The target is a transcription regulator from an unclassified Geomicrobium, or possibly one domain of it: MDQRYGRLTRQELLREVTTLTERARKAEQKGMLSEFEVYERKKTIAQSYLLDRKQYEPGKRYEIQGEDQGSLLISYMNGVFAWGYRDGETDLTAIPISLLKRHAT

The starting binder is a nanobody of 119 residues: QVQLVESGGGLVQAGGSLRLSCAASGITYPIFSMGWYRQAPGKERELVAGIRWSDGYTYYADSVKGRFTISRDNAKNTVYLQMNSLKPEDTAVYYCAADLFDPSGEYYWGQGTQVTVSS

A model of the two together, with the target as the first chain:
């Protein structure tokens, strides 16, 4: 249940992110790449719970982190996922807010 | 529903090259990573190469480092595997895989494409 991060304190979330970061690094160094991917994905979700989701507003467009990832026009929020449309797409998709830049464009 | 469609497999002589492609469709959650696994007869499926979708970070099994290159086209939700300096031990079925931020936690797989390297 990935939603259990909603029950953690900020300090517990910060410890979780630290733990996942260390586990991901060790998994990668040991060549355990499937585990590496899982730890990195969980870290991305946990990092979303550390952000102020009220700063991600329906009707506004936010750039997606990374190079050439485009932006998301937010239709609504569900937990730490912003639901909306990526540039040029007609299908609704969800993006965890840790993958969005903080300011609307 | 998510579909992964591979292409590019085939028969090649040792020392040769092949390029695999995998296009994803039906995506309703963002891609965390995409990559390639392979399975030879009698062996466990192993991760060959992966690419993290947010920033393009790549990672490789030690057995293919320096010979294989993974890349992507974000706009097409497509991942590529350039396989150079192929060896008989690279013979396997190669599977495209996608790890999404899907709440179900499911890992998505293509049907596989055969790569055969003759000596």
């Amino acid at each position: 249940m990935d939603q259990r991060y909603g029950r953690l304190t900020r300090q517990e979330l910060l410890r979780e992110v630290t733990t996942l970061t260390e586990r991901a690094r060790k998994a990668e160094q040991k060549g355990m790449l499937s585990e590496f991917e899982v730890y990195e994905r969980k870290k991305t979700i946990a990092q979303s719970y550390l952000l102020d989701r009220k700063q991600y507003e329906p009707g506004k467009r936010y750039e997606i982190q990374g190079e050439d990832q485009g932006s998301l026009l937010i239709s609504y929020m569900n937990g730490v996922f912003a639901w909306g449309y990526r540039d040029g797409e007609t299908d609704l998709t969800a993006i965890p807010i840790s993958l969005l830049k903080r300011h609307a464009t | 529903q998510v579909q992964l469609v591979e292409s590019g497999g085939g028969l090649v002589q040792a020392g040769g090259s092949l390029r695999l492609s995998c296009a994803a469709s039906g995506i309703t959650y963002p891609i965390f990573s995409m990559g390639w696994y392979r399975q030879a007869p009698g062996k466990e499926r192993e991760l060959v190469a992966g690419i993290r979708w947010s920033d393009g970070y790549t990672y490789y099994a030690d057995s293919v480092k320096g010979r294989f290159t993974i890349s992507r086209d974000n706009a097409k939700n497509t991942v590529y595997l350039q396989m150079n300096s192929l060896k008989p031990e690279d013979t396997a079925v190669y599977y495209c895989a996608a790890d999404l931020f899907d709440p179900s936690g499911e890992y998505y797989w293509g049907q596989g494409t055969q790569v055969t390297v003759s000596s």

Numbering is sequential along each chain and follows no antibody scheme. The structures and effects on binding described here are all computational predictions, not measurements.

The site combines a helical surface with neighboring strands. In the helical part, the target's acidic Glu28, Glu37 and Glu40 and basic Arg41 lie among nonpolar residues such as Leu33, Phe36 and Ile45. The strands contribute Trp83 and the stretch from Thr93 to Pro96. The nanobody's CDR2 and CDR3 loops mainly face the helices, while CDR1 spans both regions. Each trial is compared with the reference, the best design so far, which is initially the starting binder.

## Trial 1: Gly50→Lys

Binder Gly50, in CDR2, only grazes the target's Glu37. With Gly50→Lys, the modelled complex seems far more loosely bound, and the mutation is discarded. No reliable binding arrangement emerges. Lysine could in principle pair with the glutamate, but there is probably too little room for it.

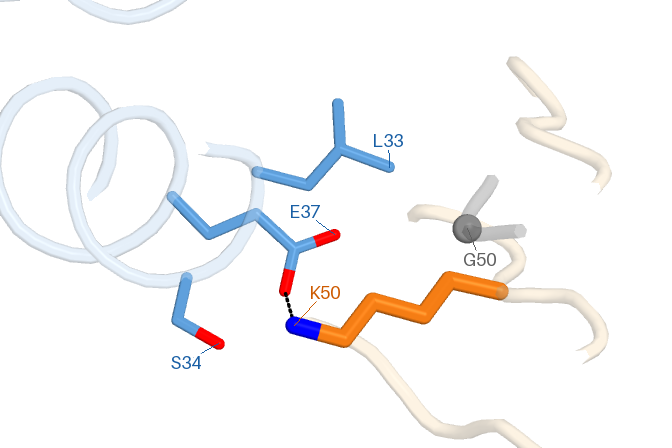
Gly50→Lys near target Leu33, Ser34 and Glu37, with the old side chain in gray, the new one in orange and target residues in blue. Dashes in these pictures mark polar contacts in a single prediction; the discussion ignores those that don't recur across predictions.

## Trial 2: Phe101→Tyr

Binder Phe101, in CDR3, nestles among the target's Arg41, Thr44, Ile45, Pro96 and Leu99. Placed in the reference, Phe101→Tyr is predicted to be strongly unfavorable to binding and is dropped. The variant cannot be positioned with confidence. Tyrosine adds only a hydroxyl, but in a largely nonpolar pocket that group may lack both space and a hydrogen-bond partner.

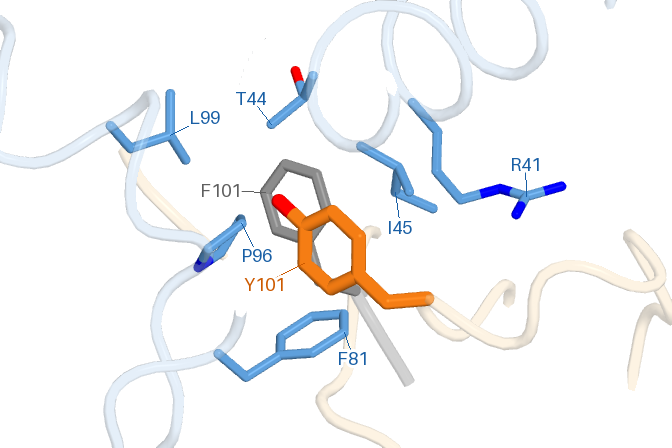
Phe101→Tyr among target Arg41, Thr44, Ile45, Phe81, Pro96 and Leu99.

## Trial 3: Tyr59→Asp

Binder Tyr59, in CDR2, rests against the target's Leu33, Phe36 and Glu37 and hydrogen-bonds to that glutamate. Once Tyr59→Asp is introduced, the nanobody is expected to bind much more weakly, so tyrosine stays. Its placement on the target becomes uncertain. Aspartate presumably leaves the hydrophobic patch uncovered while bringing a negative charge toward Glu37.

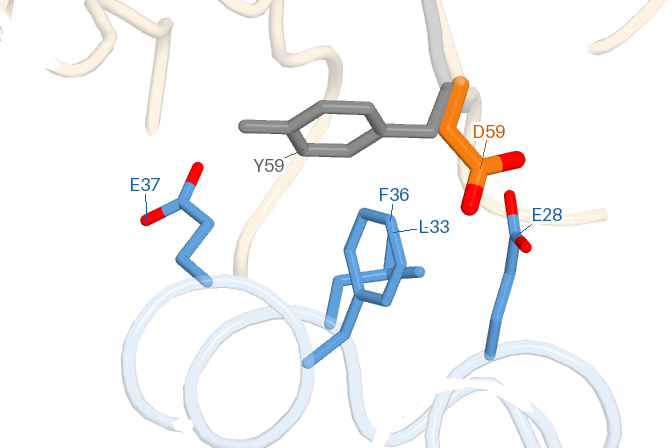
Tyr59→Asp, laid onto the earlier design's pose, with target Glu28, Leu33, Phe36 and Glu37.

## Trial 4: Gly50→Phe

This trial returns to binder Gly50 and its slight contact with target Glu37. Gly50→Phe is predicted to reduce affinity sharply and is rejected. Again, no dependable model of the complex results. Since a charged side chain and an aromatic one fare alike, their shared bulk is the likely problem.

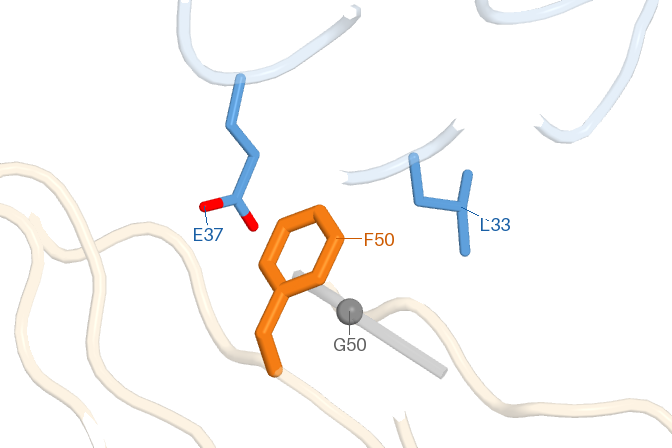
Gly50→Phe beside target Leu33 and Glu37.

## Trial 5: Asp99→Leu

Binder Asp99, in CDR3, forms a salt bridge with target Arg41 and lies close to the like charge of target Glu37. With Asp99→Leu, the modelled complex seems far more tightly bound, and this variant becomes the reference.

The leucine lies against the target's Glu37, Val38 and Arg41. The backbones of binder Leu100 and Asp102 now hydrogen-bond to Arg41, and binder Tyr107 settles against Glu37, although binder Tyr37 loses its hydrogen bond to target Ser34. Relief of repulsion and better nonpolar contact probably outweigh the lost salt bridge. A charge pair has to be judged together with its neighbors.

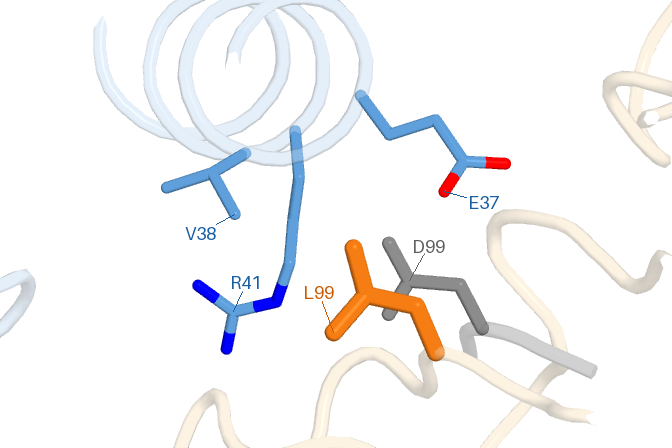
Asp99→Leu with target Glu37, Val38 and Arg41.

## Trial 6: Tyr59→Ile

Binder Tyr59 covers target Leu33, Phe36 and Glu37, with a hydrogen bond to the last. In the new reference, Tyr59→Ile appears inconsequential for predicted binding and is not adopted. Isoleucine touches the same residues without the hydrogen bond, and binder Tyr107 loses its packing against Glu37. Together with the aspartate result, this suggests that nonpolar coverage matters more here than the hydroxyl.

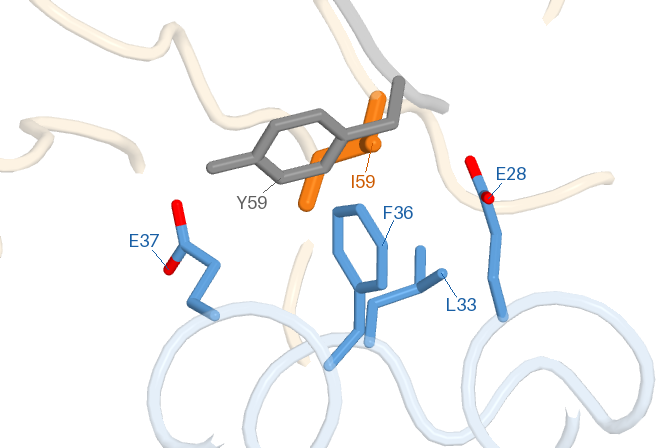
Tyr59→Ile with target Glu28, Leu33, Phe36 and Glu37.

## Trial 7: Phe32→Trp

Binder Phe32, in CDR1, lies against the target's Glu37, Glu40 and Arg41. Once Phe32→Trp is introduced, the nanobody becomes a weaker binder in the model, and the reference stands.

Tryptophan hydrogen-bonds to Glu37, including its backbone, and touches Glu40, Arg41 and Thr44. Binder Arg52 gains a salt bridge to Glu37, and binder Pro30 reaches target Phe81. However, binder Ser33 and Tyr57 lose their hydrogen bonds to Glu37 and Glu28, respectively, and binder Ser54 leaves target Leu99. The larger ring may disturb its surroundings more than its new contacts repay.

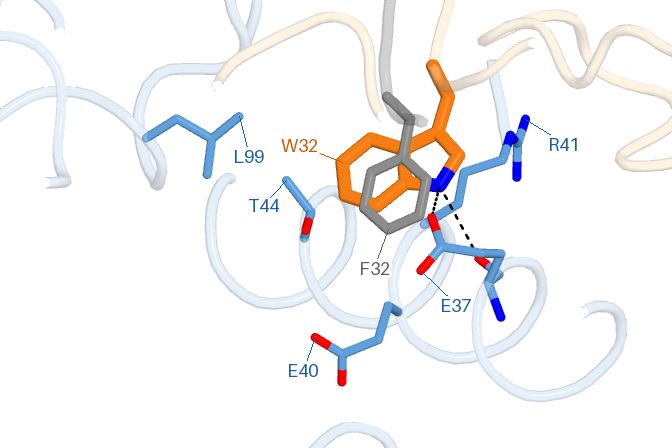
Phe32→Trp with target Glu37, Glu40, Arg41, Thr44 and Leu99.

## Trial 8: Gly105→Phe

Binder Gly105, in CDR3, makes only glancing contact with target Arg41. Gly105→Phe is computed to be affinity-reducing and is set aside. The ring meets target Arg41 and Lys42, while binder Tyr107 loses its packing against Glu37. That loss carries no evident penalty in trial 6, so the contacts explain little. Perhaps the loop needs the backbone freedom of glycine.

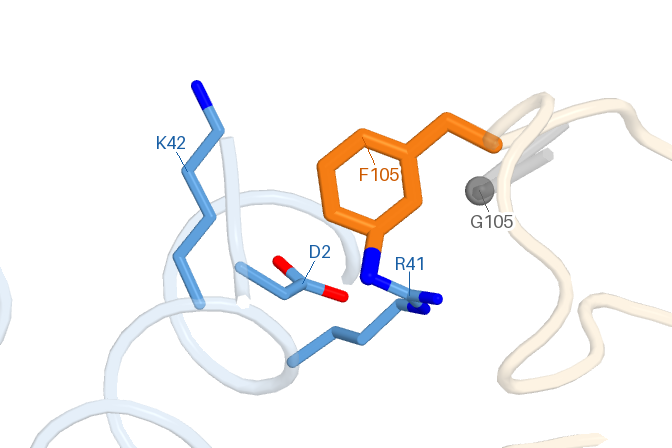
Gly105→Phe with target Asp2, Arg41 and Lys42.

## Trial 9: Tyr57→Leu

Binder Tyr57, in CDR2, hydrogen-bonds to target Glu28 and leans on target Phe36. With Tyr57→Leu, the modelled complex seems about as tightly bound, and tyrosine is retained. Leucine lacks the hydrogen bond and scarcely reaches Phe36, while binder Tyr29 gains contact with target Ala94. The tyrosine's interactions probably contribute little, or the gain elsewhere offsets their loss.

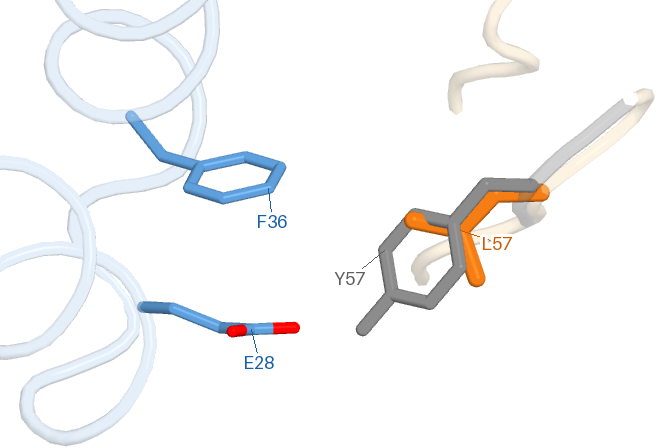
Tyr57→Leu beside target Glu28 and Phe36.

## Trial 10: Leu99→Ala

Binder Leu99 sits against the target's Glu37, Val38 and Arg41. In the reference, Leu99→Ala is predicted to be unfavorable to binding, so leucine stays. Alanine makes no persistent contact with the target. Both residues are uncharged, which suggests that leucine does more than remove the aspartate's charge: it also fills space.

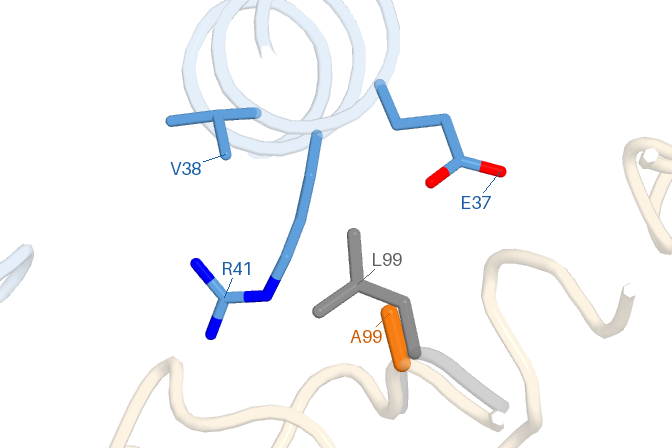
Leu99→Ala with target Glu37, Val38 and Arg41.

## Trial 11: Leu99→Tyr

Here the binder's Leu99, in contact with target Glu37, Val38 and Arg41, gives way to an aromatic residue. After Leu99→Tyr, the nanobody is expected to bind neither more tightly nor more weakly, and the reference is unchanged. Tyrosine touches the same residues. The position apparently accepts either shape of uncharged side chain, provided it reaches the helix.

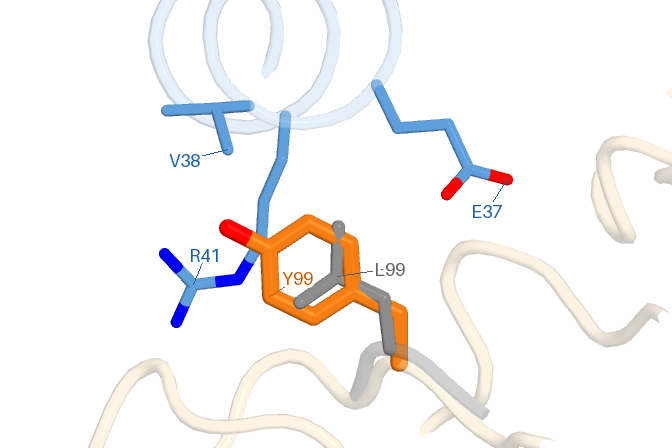
Leu99→Tyr with target Glu37, Val38 and Arg41.

## Trial 12: Pro30→Gln

Binder Pro30, in CDR1, touches Ala94 on a target strand. Pro30→Gln is predicted to enhance affinity greatly, and the variant, which also carries Asp99→Leu, becomes the reference.

Glutamine hydrogen-bonds to target Gln69 and Arg86, lies against Ile95 and forms a backbone-to-backbone hydrogen bond with Ala94. Binder Thr28 also pairs with the Ala94 backbone and meets target Trp83, while binder Tyr29 reaches target Phe81. Packing is lost between binder Ser54 and target Leu99, and between binder Tyr107 and target Glu37.

Proline has no backbone NH and restricts the shape of the chain. Replacing it probably lets CDR1 align with the target strand, while the glutamine amide finds polar partners. This single substitution cannot separate the two effects.

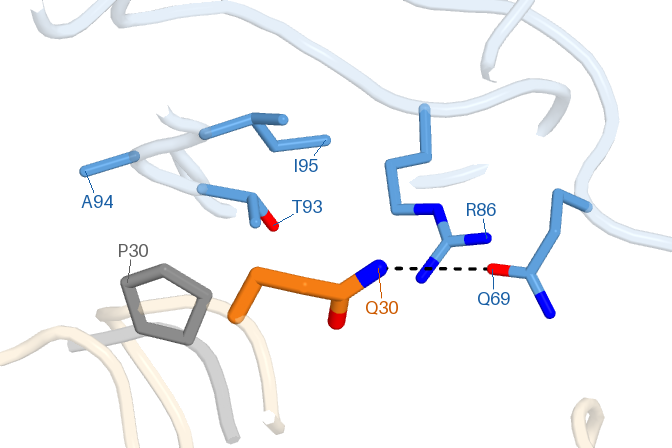
Pro30→Gln with target Gln69, Arg86, Thr93, Ala94 and Ile95.

## Trial 13: Phe32→Gln

In the updated reference, binder Phe32 still contacts target Glu37, Glu40 and Arg41. With Phe32→Gln, the modelled complex seems far more loosely bound, and the mutation is discarded. Glutamine hydrogen-bonds to the Glu37 backbone and touches Arg41, but loses Glu40. Binder Phe101 also loses contact with target Ile45, so a disturbance of the neighboring pocket may contribute.

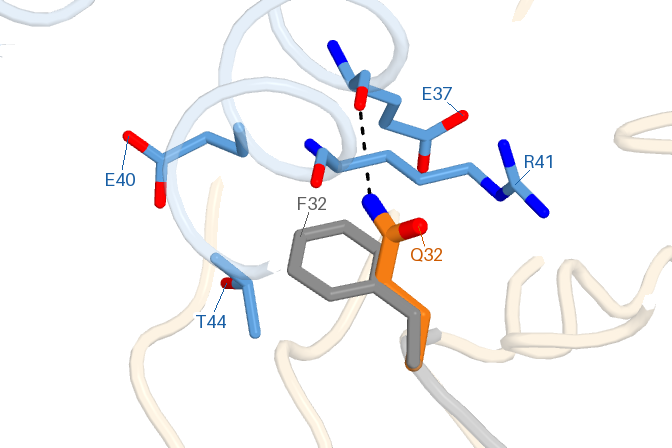
Phe32→Gln with target Glu37, Glu40, Arg41 and Thr44.

## Trial 14: Phe32→Asn

Binder Phe32, against the same Glu37, Glu40 and Arg41, is now replaced by a shorter amide. Phe32→Asn appears inconsequential for predicted binding and is not carried forward.

Asparagine makes the same direct contacts as glutamine, but binder Phe101 keeps its contact with target Ile45. Binder Ser33 trades its hydrogen bond to Glu37 for packing, and hydrogen bonds from binder Gln30 to target Gln69 and binder Ser54 to target Glu67 disappear. An aromatic ring thus seems dispensable at position 32, though the contacts do not fully explain why the two amides differ so much.

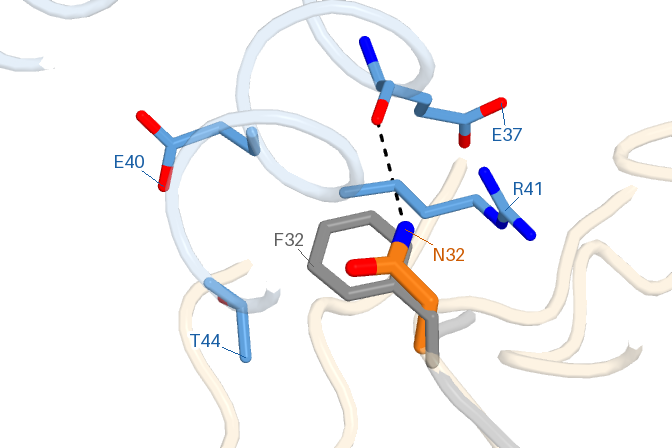
Phe32→Asn with target Glu37, Glu40, Arg41 and Thr44.

## Trial 15: Leu99→Tyr with Gln30 present

Binder Leu99 still rests on target Glu37, Val38 and Arg41. Once Leu99→Tyr is introduced into this reference, predicted binding is about the same, and leucine remains. Tyrosine preserves those contacts, and binder Tyr107 regains its packing against Glu37. The tolerance at position 99 therefore seems to hold with either version of CDR1.

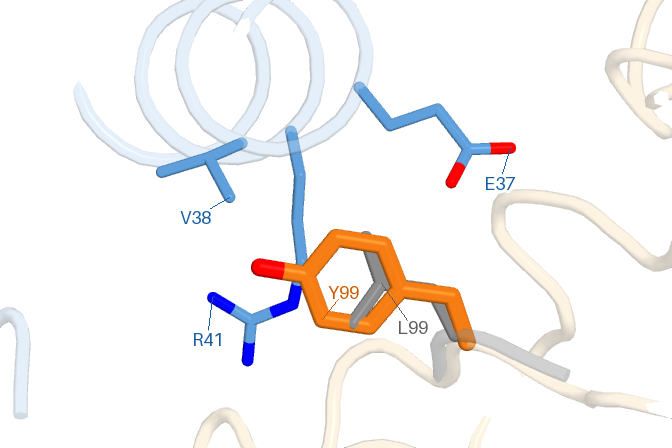
Leu99→Tyr with target Glu37, Val38 and Arg41.

## Trial 16: Tyr29→Trp

Binder Tyr29, in CDR1, lies against the target's Phe81, Trp83 and Ala94. Tyr29→Trp is computed to be roughly affinity-neutral and is not adopted. Tryptophan contacts the same residues, suggesting that tyrosine already covers this patch adequately.

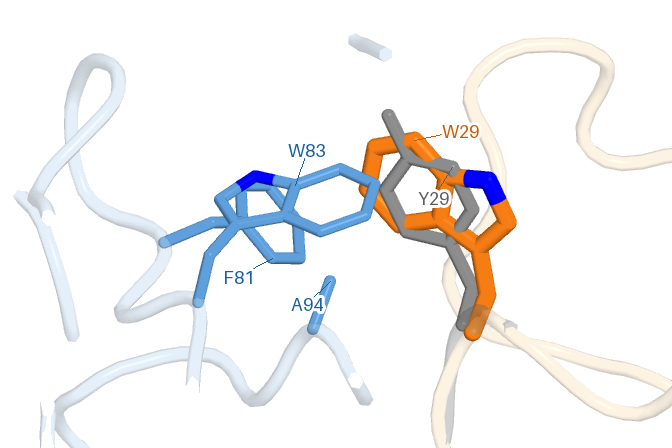
Tyr29→Trp with target Phe81, Trp83 and Ala94.

## The final design

The best design overall carries Pro30→Gln + Asp99→Leu: QVQLVESGGGLVQAGGSLRLSCAASGITYQIFSMGWYRQAPGKERELVAGIRWSDGYTYYADSVKGRFTISRDNAKNTVYLQMNSLKPEDTAVYYCAALLFDPSGEYYWGQGTQVTVSS

Its interface is modelled with confidence, and it is predicted to bind far better than the starting nanobody.

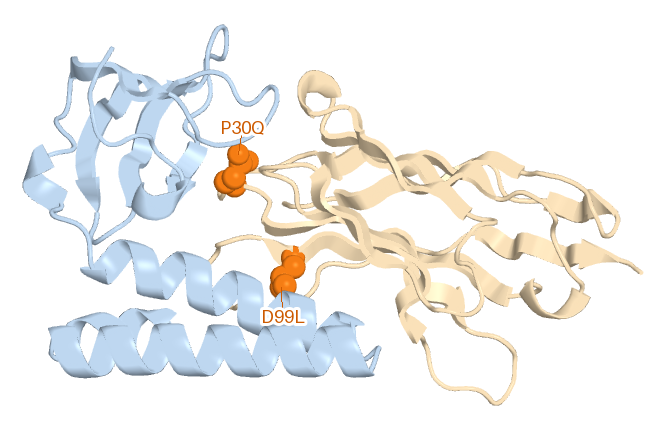
The whole final complex, with the target in pale blue, the binder in pale orange and the side chains changed by Pro30→Gln + Asp99→Leu as orange spheres.

On the target's helices, the predictions favor a sizable uncharged side chain at binder position 99, leucine or tyrosine, against Glu37, Val38 and Arg41. They favor phenylalanine at binder position 101 for the pocket around Ile45 and Pro96, and tyrosine or isoleucine at binder position 59 over Leu33 and Phe36. On the strands, they favor glutamine at binder position 30, with backbone pairing to Ala94 and polar contacts to Gln69 and Arg86, alongside an aromatic residue at binder position 29. Binder position 32 is selective, accepting phenylalanine or asparagine, while position 57 tolerates either tyrosine or leucine.

Within the binder, the predictions argue against aspartate at 59 or 99, both near the target's Glu37, and against alanine at 99 or proline at 30. They also disfavor an added hydroxyl at 101, tryptophan or glutamine at 32, and bulky replacements for Gly50 or Gly105.